The starting design is a 67-residue minibinder modelled against the aspartate/glutamate leucyltransferase of Pseudoalteromonas atlantica.

Target sequence: MKFGISQSFPCSYLPDEQETLLVYAEETEHNTYYEMLMAAGFRRSGAQVYRPHCGACTACQAIRVPVADFAPSKGQKRILKRNSDITVVLSEQDKAHYYSLYEKYINTRHQDGSMYPATPEQYASFAHGDWLDPLYIELHLSGELVGIAVTDALENALSAVYTFFEPSLAERSLGTFAVLQQISIAKRLNKQHLYLGYQIDNCQKMQYKRNFLPHERFIEQKWQLISKKDW

Starting binder sequence: QNFFDDSFIPLFFDVDDDARVTVTGPGYLRTFNADDDDDNASNEFLTAKQLRSLIKFVLFIFHLMKQ

Predicted starting complex, target first:
Amino acid sequence: MKFGISQSFPCSYLPDEQETLLVYAEETEHNTYYEMLMAAGFRRSGAQVYRPHCGACTACQAIRVPVADFAPSKGQKRILKRNSDITVVLSEQDKAHYYSLYEKYINTRHQDGSMYPATPEQYASFAHGDWLDPLYIELHLSGELVGIAVTDALENALSAVYTFFEPSLAERSLGTFAVLQQISIAKRLNKQHLYLGYQIDNCQKMQYKRNFLPHERFIEQKWQLISKKDW
Amino acid sequence: QNFFDDSFIPLFFDVDDDARVTVTGPGYLRTFNADDDDDNASNEFLTAKQLRSLIKFVLFIFHLMKQ
Repeated sequence: MKFGISQSFPCSYLPDEQETLLVYAEETEHNTYYEMLMAAGFRRSGAQVYRPHCGACTACQAIRVPVADFAPSKGQKRILKRNSDITVVLSEQDKAHYYSLYEKYINTRHQDGSMYPATPEQYASFAHGDWLDPLYIELHLSGELVGIAVTDALENALSAVYTFFEPSLAERSLGTFAVLQQISIAKRLNKQHLYLGYQIDNCQKMQYKRNFLPHERFIEQKWQLISKKDW
Repeated sequence: QNFFDDSFIPLFFDVDDDARVTVTGPGYLRTFNADDDDDNASNEFLTAKQLRSLIKFVLFIFHLMKQ
């Protein structure tokens, strides 16, 4: 099996830090190793599977939820109640109108992000691929599609890839609601974990994932359980 | 950006079935066993310490996948 190491470059989340990427460099066998690579702290960007491998910096911590042990906080229960009028629908197929919601989400609220401006090619790069097993979690309000959580289905887990939603519904906390649905669905499918990408405690944009408890963080090559808030 | 661009990915680590790690790059070709501790193994991109750390981690992943 083959890996590549990148040159050092400025970290996108902590601007005073340097980042190096370890990339899964095989041309094939992605579907065979994808879940095991995630258990070693890898994630995907499009079809490429990689992880941070920084010498001194350990701020990027892979994070996953043991779904059988998850208990929602009071705030998360309030979000579930607030969205009790949302219908959740599962699809294994990408549908043409998903892109329209993605385009609205990116171009209305995320003009400062790396995905701006939205293009169909960029959407396709994360939404599906030859070796991927996609699960689309549709959020419907009054018969209208208002959210999509793009999710990878794995043998023993789900992975949260990207969530986008109707920008005018910001007060509903649909990002958090989508993760709560992913946890619930993973539990119903007898999965062990929900992978949430990376947690960064010193980055306000990336620190919200630690609020799902209990969770596990990949630290010093081990998944360490965090059962209580300590921040 | 494609992660396999030579200007972005200067070094590759290839683990064989015998857990030997071959490291390749511009003007660099070397094979390591799990127990190798060679302070002279550095190259233009990595110190010997950084290289050893990466080899250990790549071998950790390899052994994890063999379970």

Binder L11, F13 and V15 form a strand that pairs with the backbone of target I5, F3 and M1. The preceding loop lies along target G4 to F9, and a helix covers a surface that includes target L22, M36 and H53. All structures and effects on binding are computed, so they are plausible estimates rather than measurements.

The first candidate is L54I/F60Y, in the helix, where L54 touches target I5 and H53, and F60 touches target F218 and Q221. The pair probably leaves a weaker predicted binder and is set aside. I54 keeps both partners, while Y60 hydrogen-bonds to the backbone of target Q221 but leaves F218, possibly a poor trade for an aromatic contact.

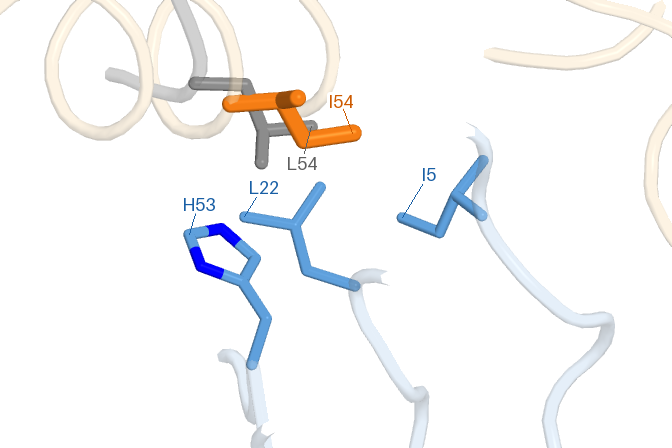
L54I is shown with the old side chain in gray, the new one in orange and target I5, L22 and H53 in blue. In every panel, a dashed line is a polar contact in that particular model; the text follows the consensus of the predictions, so the two can differ.

L11W/V58I/M65V alters L11, which rests on target I5, V58, on target F3, and M65, on target M1, Y33, M36 and L37. The target is predicted to find this a looser partner, with some doubt, and it is not kept. W11 and I58 preserve their contacts, but the shorter V65 misses target M1 and L37, which may contribute.

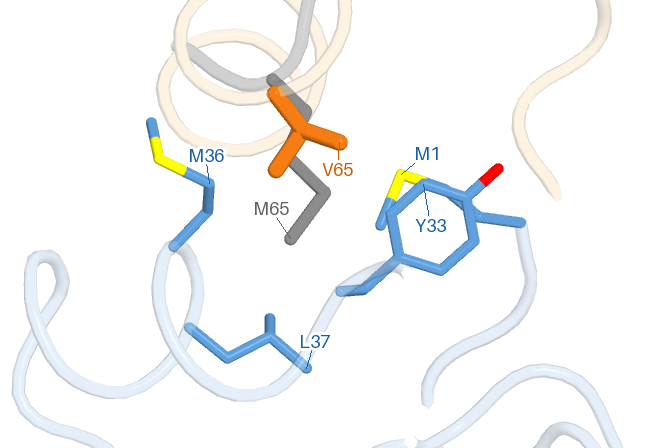
M65V is shown with target M1, Y33, M36 and L37.

In F3P/F12W/I61V, binder F3 initially contacts target V23, Q48 and Y50, F12 lies over target K2, G4 and A25, and I61 meets target F3 and F42. Predicted binding goes up sharply, and this becomes the working design. P3 moves to target F9 and L21, while binder F4 picks up target S45 and Y50. W12 adds target F3, and V61 gives up target F42. The broader indole and the rearranged loop could both help, but their effects cannot be separated.

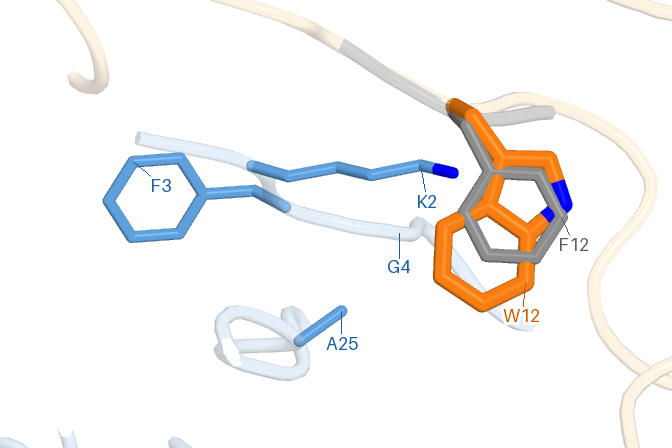
F12W is shown with target K2, F3, G4 and A25.

I9K/L54V changes loop residue I9, now against target G4, I5 and V23, and helix residue L54, against target I5 and H53. The computed verdict is reduced binding, so the working design stands. K9 exchanges its packing for a hydrogen bond to target Q48, and V54 touches only target I5. Binder F8 also loses its backbone pairing with target Q7, suggesting a disturbed loop.

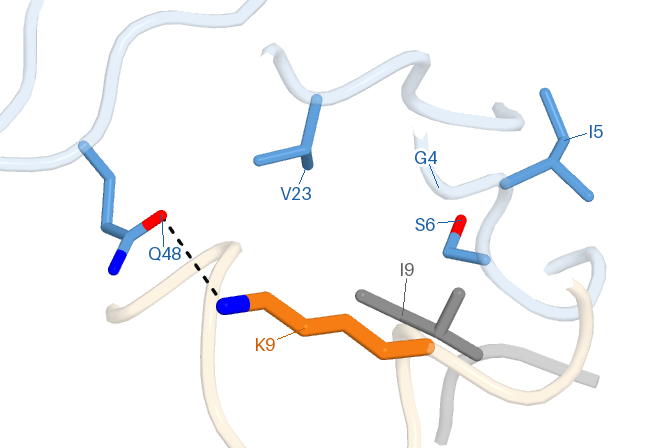
I9K is shown with target G4, I5, S6, V23 and Q48.

L54V/M65K combines the same shortening with a lysine in place of M65, which spans target M1, Y33, M36 and L37. Binding is expected to increase slightly, and both substitutions are carried forward. V54 releases target H53, which now hydrogen-bonds to binder S53. K65 retains all but target L37, presumably because its long aliphatic stem can stand in for methionine.

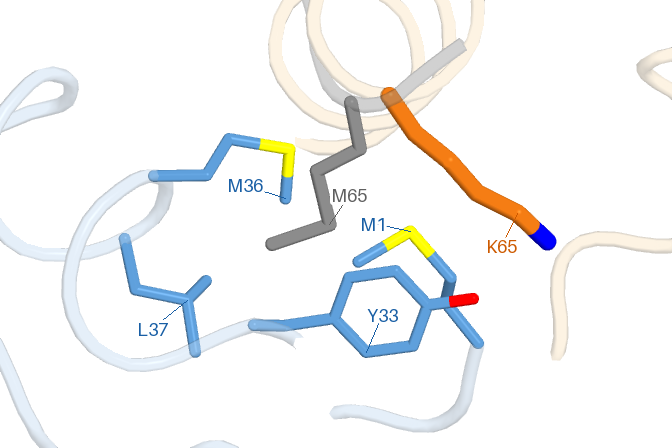
M65K is shown with target M1, Y33, M36 and L37.

F8I/V15I/F62E replaces F8, which covers target S6, Q7 and F9, along with V15 and F62, both in contact with target M1. It leaves a slightly weaker binder in the prediction and is dropped. I15 adds target F3, and E62 hydrogen-bonds to the backbone of target M1. I8 keeps only its backbone bond to target Q7. Removing two aromatic rings may cost a little more than the new contacts return.

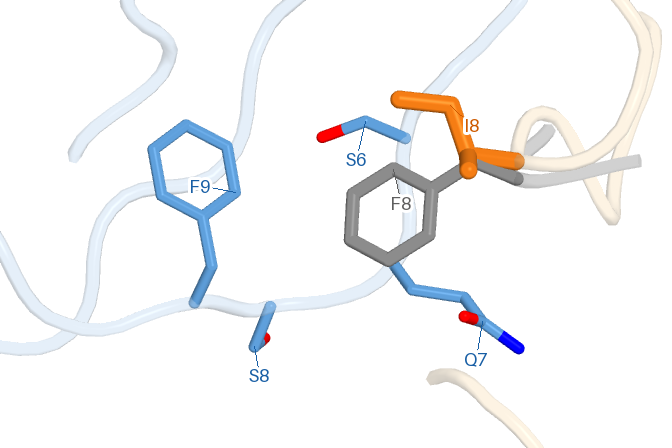
F8I is shown with target S6, Q7, S8 and F9.

F8N/K65Y removes the same loop ring and replaces K65, which lies against target M1, Y33 and M36. The target is expected to find this an essentially unchanged partner, and the working design stays. N8 holds the backbone bond to target Q7, and Y65 keeps the lysine's neighbours. The backbone may matter more than the ring at binder position 8.

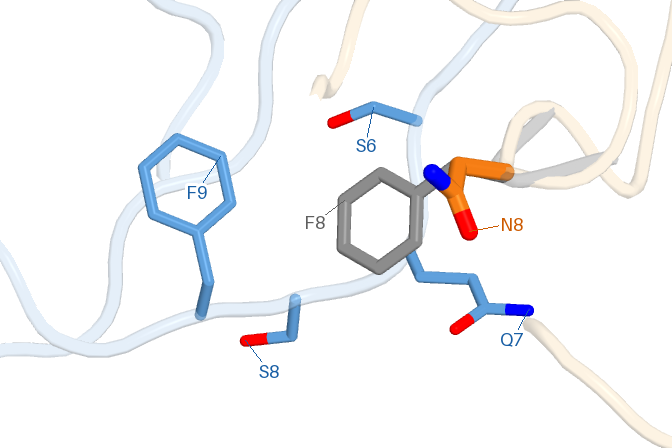
F8N is shown with target S6, Q7, S8 and F9.

I9K/P10A alters adjacent loop residues, I9 touching target G4 and V23, and P10 touching target S6 and Q7. Predicted binding stays put, and neither is adopted. K9 adds target I5, and A10 bonds to that residue's backbone while leaving target S6. Binder L11 and W12 lose some packing, perhaps cancelling these gains.

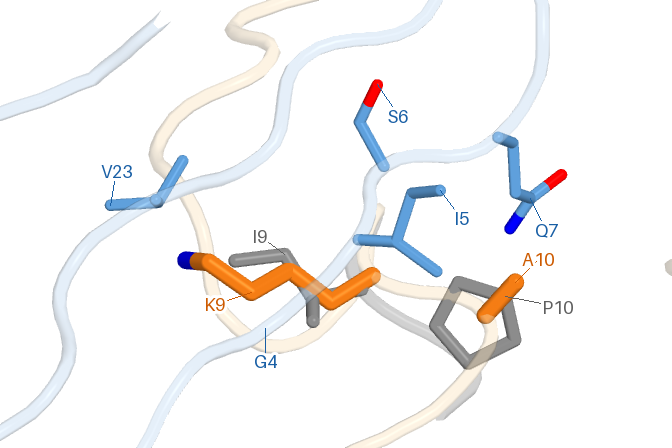
I9K and P10A are shown with target G4, I5, S6, Q7 and V23.

I9E/P10Q/W12H changes the same loop pair and W12, which stretches across target K2, F3, G4 and A25. The predicted verdict is greatly reduced binding, and the candidate is discarded. E9 pairs with the backbone of target Q7 and Q10 meets target I5, but H12 only grazes the tryptophan's site. Binder P3 also leaves target F9 and L21. Lost nonpolar contact in both strand and loop is a likely cause.

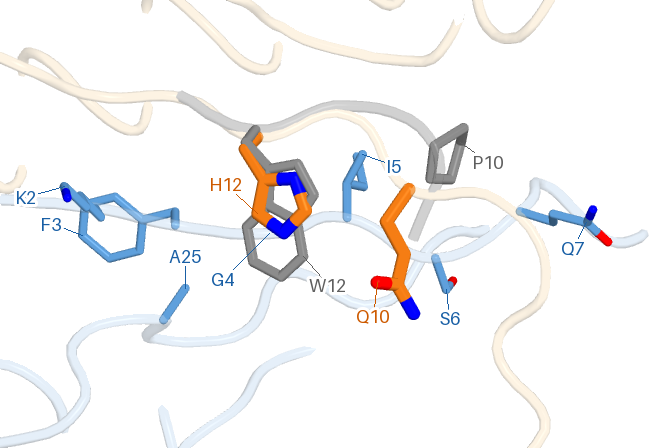
W12H and P10Q are shown with target K2 through Q7 and A25.

V15D/F57S affects V15, paired with target M1, and F57, seated among target L22, F42, R51, H53, F218 and Q221. Binding is expected to fall far below that of the working design, which is retained. The binder can no longer be placed reliably. Stripping a central ring from the helix and charging the strand's end could each be responsible.

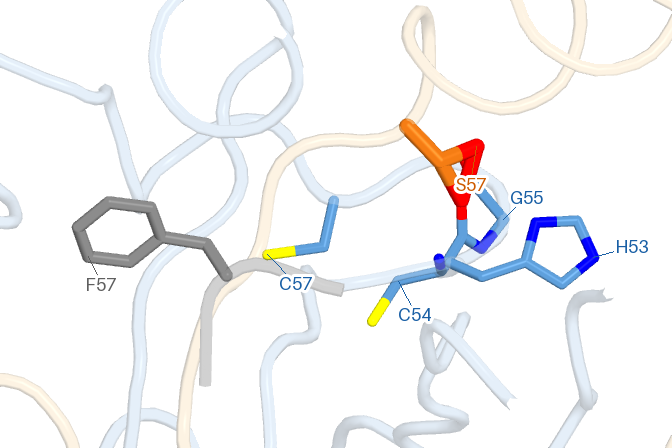
F57S is shown with the old binder laid onto the new pose, beside target H53, C54, G55 and C57.

S53Y/L64E replaces two helix residues, S53, hydrogen-bonded to target H53, and L64, against target M36. This leaves a weaker predicted binder and is not kept. Y53 leans on target H53 without the hydrogen bond, and binder F57 loses touch with that histidine. E64 still meets target M36, a nonpolar neighbour that probably suits a carboxylate poorly.

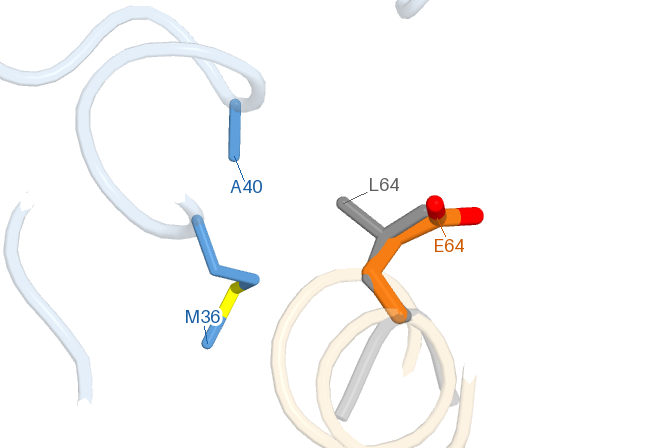
L64E is shown with target M36 and A40.

F8Y/S53Q revisits the ring over target S6, Q7 and F9 and the serine bonded to target H53. The target is predicted to find this much the same partner, so the working design remains. Y8 keeps only target Q7, and Q53 scarcely reaches target H53. New contacts, such as binder V54 with that histidine, may compensate.

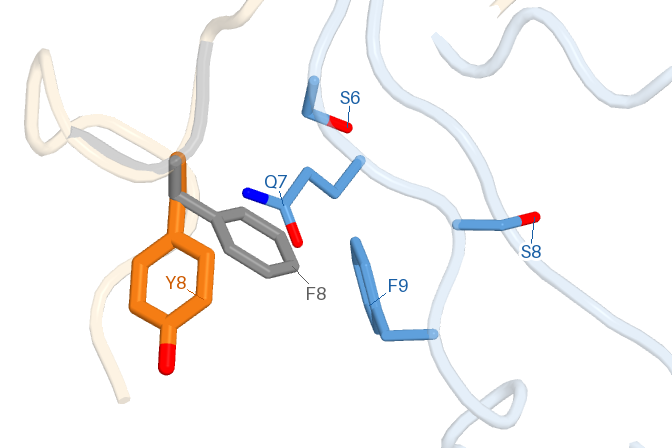
F8Y is shown with target S6, Q7, S8 and F9.

I9K/D39E changes I9, against target G4 and V23, and D39, a loop residue without lasting target contact. Modelled binding goes up slightly, and this becomes the working design. K9 keeps both neighbours and adds target I5, while E39 stays off the interface. Since I9K also appears in a weaker and a level candidate, its effect may depend on context, and the contacts do not clearly explain the gain.

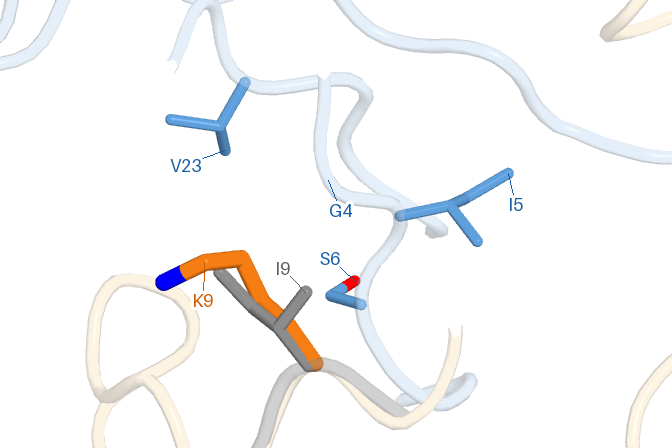
I9K is shown with target G4, I5, S6 and V23.

F4L/F8L/F13L replaces three rings. F4 touches target L21, V23, S45, Q48 and Y50, F8 covers target S6, Q7 and F9, and F13 rests on target I5 while pairing with target F3. The computed verdict is reduced binding, and none is retained. L4 shifts toward target G4, I5 and S6, keeping only V23 from its old site. L8 holds just a hydrogen bond to target Q7, whereas L13 stays paired, so the loop seems the likelier source of the loss.

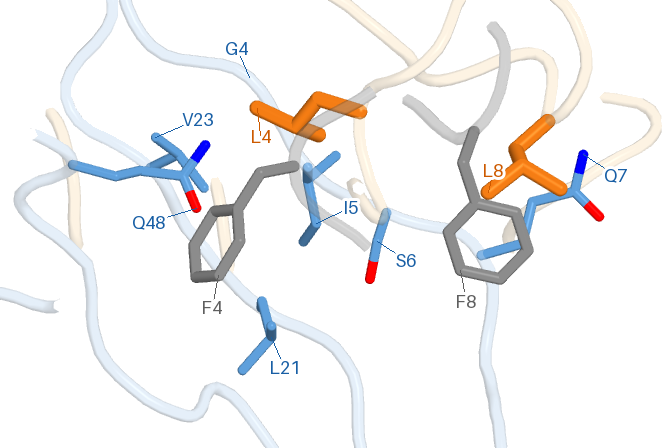
F4L and F8L are shown with target G4 through Q7, L21, V23 and Q48.

F13Y/S53Y puts tyrosines in place of F13, beside target F3 and I5, and S53, bonded to target H53. Binding is expected to decrease greatly, and the pair is rejected. No dependable pose emerges. Because S53Y earlier allowed a defined pose, a hydroxyl forced into the nonpolar surroundings of binder position 13 is the stronger suspect, though it is not tested alone.

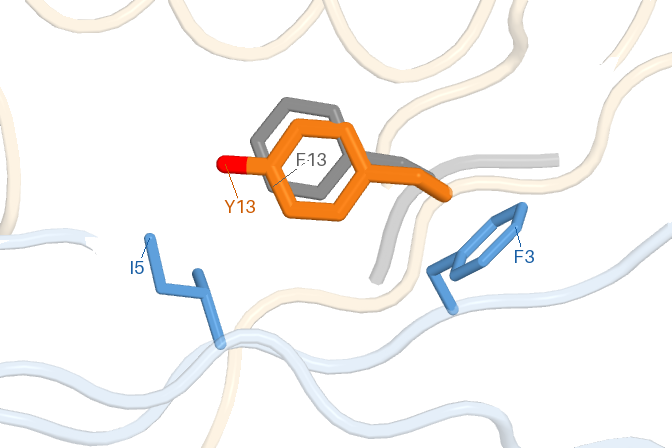
F13Y is shown with target F3 and I5.

The best design overall carries F3P/I9K/F12W/D39E/L54V/I61V/M65K. Its interface is modelled with confidence, and it is predicted to bind far better than the start.

Final binder sequence: QNPFDDSFKPLWFDVDDDARVTVTGPGYLRTFNADDDDENASNEFLTAKQLRSVIKFVLFVFHLKKQ

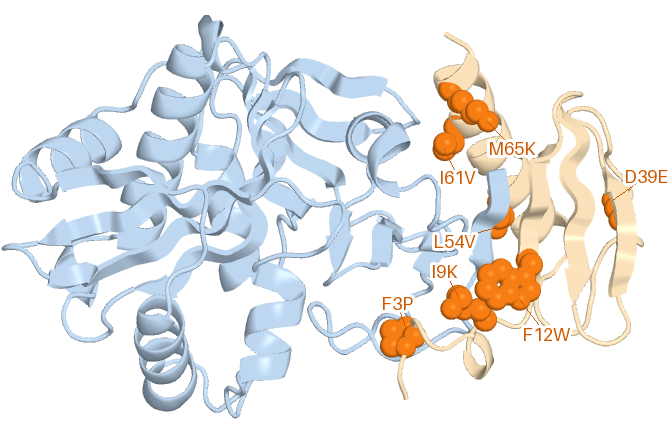
The whole final complex is shown with the target in pale blue, the binder in pale orange and the side chains that differ from the start as orange spheres.

The predictions favor a binder strand that pairs with target M1, F3 and I5 and carries large nonpolar rings, tryptophan at 12 and phenylalanine at 13. In the binder loop they favor P3 against target F9 and L21, F4 against target V23 and Y50, and a backbone bond from position 8 to target Q7. In the helix they favor F57 and F60 near target F218 and Q221, valines at 54, 58 and 61, nonpolar L64, and a side chain at 65 long enough to reach target M1.

Binder positions 8 and 9 tolerate some variety. The predictions argue against smaller polar residues at 12 or 57, acids at 15 or 64, tyrosine at 13 or 53, and removing several rings at once, although each of these is inferred from substitutions made in combination.